The target, a DNA-binding MarR family transcriptional regulator from Aestuariispira: MENITDCISYLISGAAKQINRRARELLAPYHLTPVQYAVIRALYEYDLQTGSELATTLFMDSATLTGVVDRLEKQGMVARVPDGQDRRINRLALQDKARSLLPELDNAMDRLNAEADMILGGKAKKVRQGLIKLGKGT

The starting binder, a nanobody: QVQLVQSGGGLVQAGGSLRLSCAASVRDYVIRSMGWYRQAPGKQRELVADIKGGGKTNYADSGKGRFTISRDNAKNTVYLQMNRLKPEDTAVYYCHAKYGPYGTDEAWGQGTQVTVSS

Structure prediction before any mutation:
Amino acid sequence: MENITDCISYLISGAAKQINRRARELLAPYHLTPVQYAVIRALYEYDLQTGSELATTLFMDSATLTGVVDRLEKQGMVARVPDGQDRRINRLALQDKARSLLPELDNAMDRLNAEADMILGGKAKKVRQGLIKLGKGT
Amino acid sequence: QVQLVQSGGGLVQAGGSLRLSCAASVRDYVIRSMGWYRQAPGKQRELVADIKGGGKTNYADSGKGRFTISRDNAKNTVYLQMNRLKPEDTAVYYCHAKYGPYGTDEAWGQGTQVTVSS
Repeated sequence: MENITDCISYLISGAAKQINRRARELLAPYHLTPVQYAVIRALYEYDLQTGSELATTLFMDSATLTGVVDRLEKQGMVARVPDGQDRRINRLALQDKARSLLPELDNAMDRLNAEADMILGGKAKKVRQGLIKLGKGT
Repeated sequence: QVQLVQSGGGLVQAGGSLRLSCAASVRDYVIRSMGWYRQAPGKQRELVADIKGGGKTNYADSGKGRFTISRDNAKNTVYLQMNRLKPEDTAVYYCHAKYGPYGTDEAWGQGTQVTVSS
């Protein structure tokens, strides 16, 4: 290690800070955080996930996810419903309010993706593939 | 880890029908898509059909109109109904699933032989 910039942890932290700041800016008009968008989007793609499934999908611990879902439920975006076979299991249902807003939220995140792609230029695809490999750890 | 258990298959005369089943055993993972590939001797494994968790289907041209894929999310099971079978449908059929947070993790079933005699 010659410089702190040789450290992959340092590089990832800097990139995440910048991208997350921009995501918050683009979602601010809708009064939603990036993690709230992620919950809405994940449920749009596969509705009726359990909290455990959704936590795994979003790289979150259960306590953090529960707090996010609580706020979304109070906003009418998500509802907890019992599983049809095991009533001890709660599933998360995306509500019409969130479905109606999702096109605008997706447009905001498409803009973020376009800005990131422009910064990365011709390396954008390889960087995305590299981030997936690092996230899997294998 | 996702494990896939296949059932169905066998020998059938041309024009007949078969139904393949594949059940996934999974904990805390959403299975983003499930489907079938097939491989005839000396050929590459090719997509037959897949279905996403929300129900969207995708069919290869070779079985389009004759094959129907469906999914029972409660059982994490996918079915391939194959009608009007032809000798060229003879192959080993492999169940396939994509899962994980990135949708890039894959699991394969053990394969089941489908033989269509003329």

The site combines helical target residues, including Glu45, Ser52, Thr56 and Lys136, with loop residues Tyr46, Gln49 and Phe59. The binder's CDR1 loop meets the stretch from Glu45 to Thr56, where binder Arg32 forms a salt bridge with target Glu45. CDR3 reaches target Phe59 and the helix bearing Lys136. Numbering is sequential along each chain, not by an antibody scheme.

All structures and binding effects here are computed, not measured. Each candidate is made from the template, meaning the best design so far, and compared with it.

We begin with p.Tyr102Asn in CDR3, where the tyrosine rests against target Phe59, Ile132, Gly135 and Lys136. Relative to the template, predicted binding deteriorates. No reliable bound arrangement emerges, plausibly because a small polar amide cannot cover this largely nonpolar patch. Tyr102 stays.

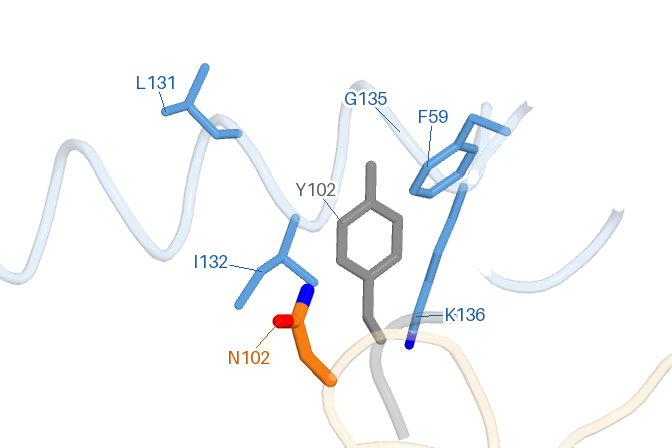
Position 102 in p.Tyr102Asn, with the old side chain gray, the new one orange, and target Phe59, Leu131, Ile132, Gly135 and Lys136 blue. In every panel, a dashed line is a polar contact in that particular model; the text counts only contacts that most of the models share.

In CDR2, p.Gly54Asn replaces a glycine that only grazes target Glu45. What this does to predicted binding is strengthen it greatly. Asn54 lies against Glu45, and their backbones share a hydrogen bond. Since glycine has the same backbone groups, the asparagine probably helps by settling the loop where that bond can form. This candidate becomes the template.

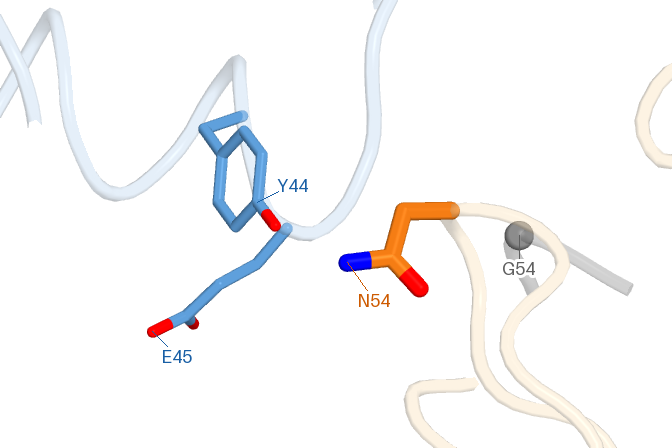
The p.Gly54Asn substitution beside target Tyr44 and Glu45.

Next door, p.Gly53Gln alters a glycine in faint contact with target Glu45 and Tyr46. Introduced into the template, it produces a large predicted loss in binding. The complex cannot be modelled with confidence. There may be little room for a side chain, or the loop may need a backbone shape that glycine adopts most easily. Gly53 is kept.

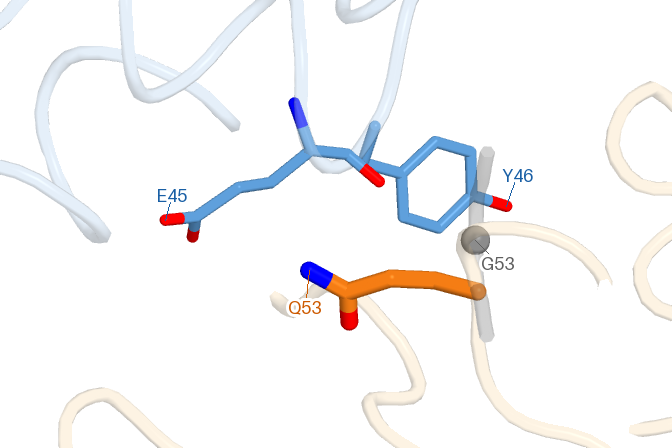
Target Glu45 and Tyr46 near the p.Gly53Gln substitution.

The candidate p.Asn54Lys changes the residue that lies against target Glu45 and bonds to its backbone. The prediction is a binder likely looser than the template. Lys54 leans on target Tyr44 instead, and the Glu45 contacts disappear. A positive charge near a glutamate looks attractive, but no salt bridge appears, and the backbone pairing seems to matter more. Asn54 remains.

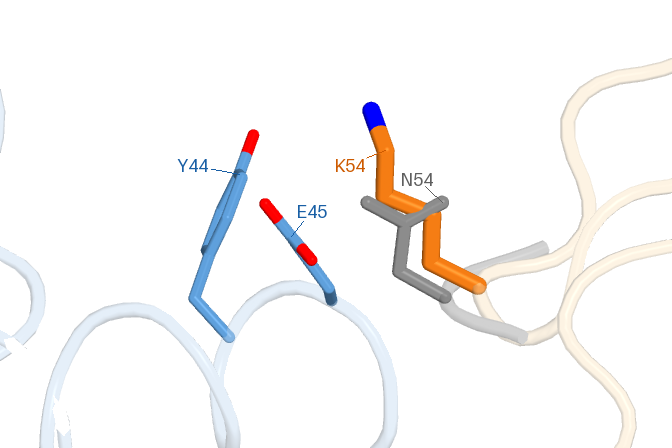
A close view of p.Asn54Lys with target Tyr44 and Glu45.

With p.Tyr102Arg, which replaces the ring lying on target Phe59, Ile132, Gly135 and Lys136, the binder's predicted hold loosens sharply. No dependable placement is found. Arginine is large, but its charge probably suits neither the nonpolar surface nor the nearby positive Lys136. The template stands.

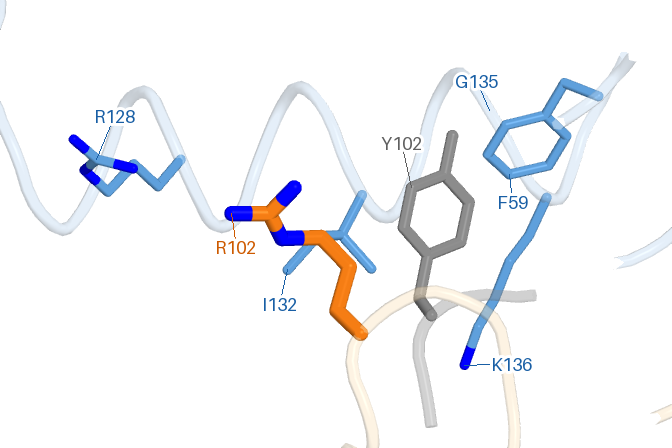
The p.Tyr102Arg substitution among target Phe59, Arg128, Ile132, Gly135 and Lys136.

Consider p.Gly53Ile, at the glycine that skims target Glu45 and Tyr46. Against the template, modelled binding deteriorates severely, and the binder's position is uncertain. A branched hydrocarbon fares as poorly as glutamine, which suggests a problem of space or backbone shape more than polarity. The glycine is retained.

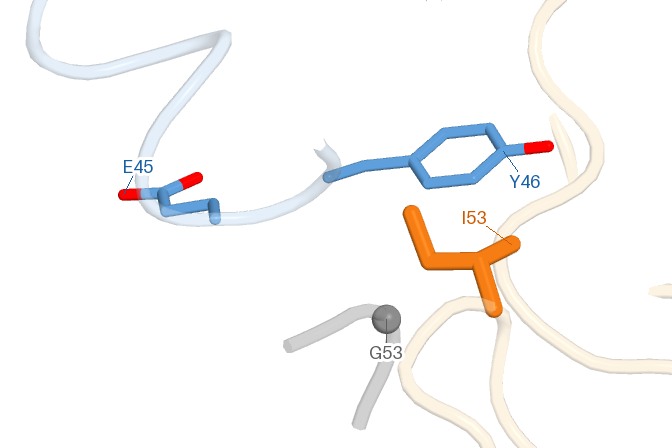
Position 53 in p.Gly53Ile, next to target Glu45 and Tyr46.

In CDR1, p.Ile31Leu exchanges a residue that scarcely reaches target Tyr46 for its isomer. The predicted effect is to strengthen binding. Leu31 is just as peripheral, but binder Arg32 gains a hydrogen bond to the backbone of target Thr57, while binder Tyr102 loses contact with target Phe59. The benefit is probably indirect, through a small adjustment of the loop. The template now carries Leu31 and Asn54.

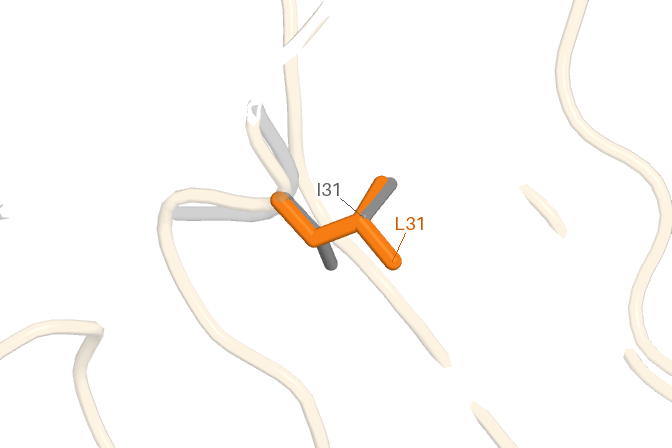
The p.Ile31Leu substitution, with no target residue close enough to draw.

The substitution p.Gly53Arg puts a long cation where glycine brushes target Glu45 and Tyr46. It produces a large loss in computed binding and yields no trustworthy bound structure. Any attraction to Glu45 apparently fails to offset the cost of fitting a side chain here. Gly53 stays.

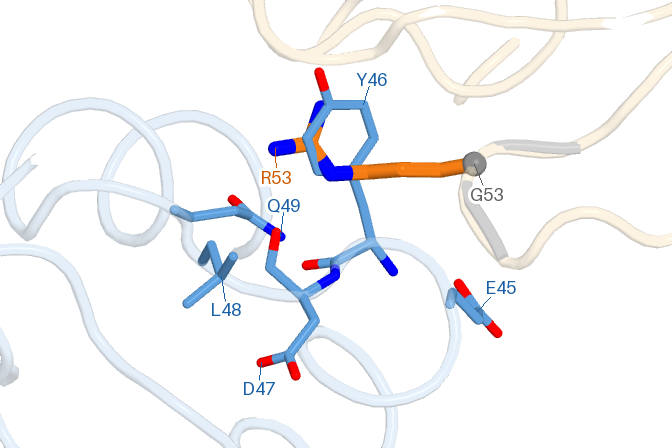
The p.Gly53Arg variant overlaid on the template's pose, with target residues Glu45 through Gln49.

Now take p.Tyr102Ile, where the tyrosine currently covers target Ile132, Gly135 and Lys136. This binder is predicted to be looser than the template. Ile102 still meets Ile132 and Gly135 but misses Lys136, and binder Arg32 loses its salt bridge with target Glu45. Nonpolar character alone seems insufficient, and the ring's reach probably counts too. Tyrosine is kept.

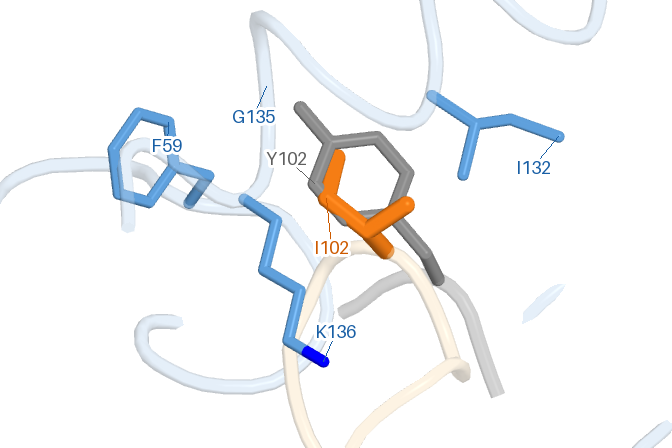
Target Phe59, Ile132, Gly135 and Lys136 around p.Tyr102Ile.

In CDR1, p.Asp28Val changes an aspartate that hydrogen-bonds to target Ser52 through its side chain and to Thr56 through its backbone. The modelled hold on the target loosens greatly, and no convincing complex results. Valine cannot accept a hydrogen bond from the serine hydroxyl, which may remove an anchor for the loop. Asp28 remains.

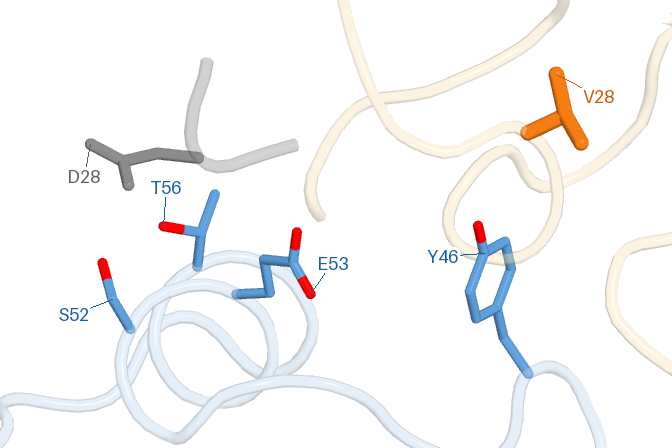
The p.Asp28Val variant superimposed on the template's pose, near target Tyr46, Ser52, Glu53 and Thr56.

The candidate p.Asp28Leu replaces that same partner of target Ser52 and Thr56 with a side chain closer to aspartate in shape. Predicted binding again deteriorates markedly, with no well-defined docking. Taken with valine, this suggests that the position needs polar chemistry. The template is unchanged.

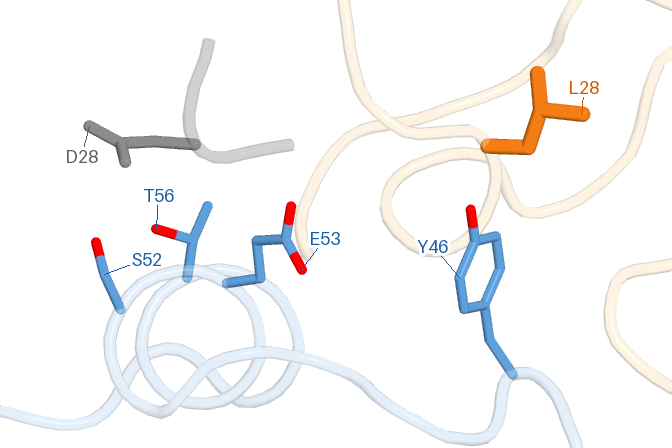
Target Tyr46, Ser52, Glu53 and Thr56 with the p.Asp28Leu variant placed in the template's pose.

Nearby, p.Val30Ile adds a carbon to a side chain nestled against target Tyr46, Gln49 and Glu53. What it does to predicted binding is leave it about as it is. Ile30 touches the same residues, so the extra bulk seems tolerated but unrewarded. Val30 is retained.

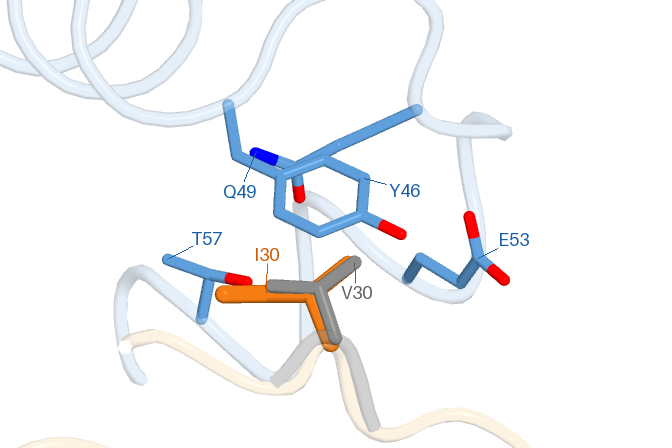
The p.Val30Ile substitution facing target Tyr46, Gln49, Glu53 and Thr57.

The substitution p.Gly53Tyr brings an aromatic ring to the glycine that lightly touches target Glu45 and Tyr46. It produces a large predicted loss in binding. Tyr53 rests on target Tyr46 and hydrogen-bonds to the backbone of target Asp47, while binder Tyr102 regains target Phe59. However, binder Arg32 gives up its bonds to target Glu45 and Thr57 to lie against and hydrogen-bond with Tyr46, and binder Asn54 loses its backbone bond to Glu45. The ring apparently makes room by displacing more valuable interactions. Gly53 stays.

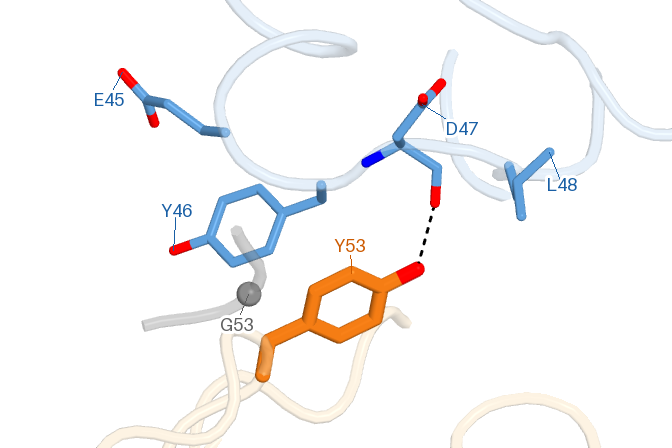
A close view of p.Gly53Tyr with target Glu45, Tyr46, Asp47 and Leu48.

In CDR3, p.Asp105Ala trims an aspartate that forms a salt bridge with target Lys136. The binder is expected to be looser than the template. Ala105 makes no lasting contact with the target, and the missing charge pair is the likely cause. Asp105 is kept.

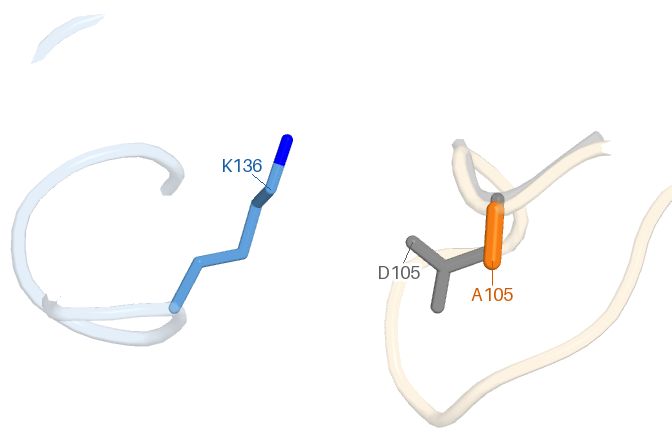
The p.Asp105Ala substitution opposite target Lys136.

With p.Leu31Met, at the leucine that just brushes target Tyr46, the predicted hold loosens. Met31 is equally marginal, and the backbone of binder framework residue Asn73 even gains a hydrogen bond to Tyr46. These contacts do not explain the decline. Leu31 remains.

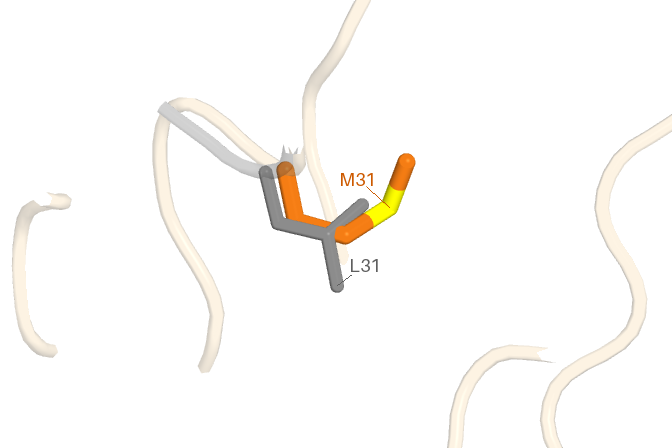
The p.Leu31Met substitution, with no target residue within drawing range.

The best design overall is p.Ile31Leu/p.Gly54Asn: QVQLVQSGGGLVQAGGSLRLSCAASVRDYVLRSMGWYRQAPGKQRELVADIKGNGKTNYADSGKGRFTISRDNAKNTVYLQMNRLKPEDTAVYYCHAKYGPYGTDEAWGQGTQVTVSS

It is predicted to bind far better than the starting nanobody, although its modelled interface is only moderately certain.

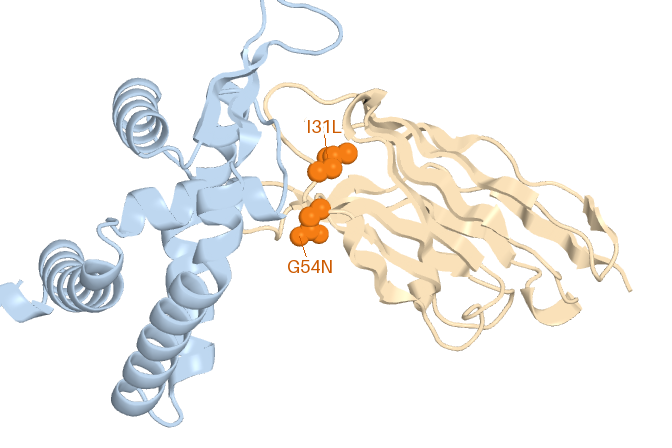
The whole final complex, with the target pale blue, the binder pale orange, and the side chains changed by p.Ile31Leu/p.Gly54Asn as orange spheres.

For this target, the predictions favor a binder with polar anchors beside well-fitted nonpolar contacts. In CDR1, they favor Asp28 bonding to target Ser52, valine or isoleucine at 30, and leucine at 31. Arg32, never itself varied, links target Glu45 and Thr57. In CDR2, they favor glycine at 53 and Asn54 pairing with the backbone of target Glu45. In CDR3, they favor the broad ring of Tyr102 against the target helix, and an acidic residue at 105 facing target Lys136.

They argue against hydrocarbon side chains at 28, bulk at 53, lysine at 54, methionine at 31, a smaller or positively charged residue at 102, and removing the charge at 105.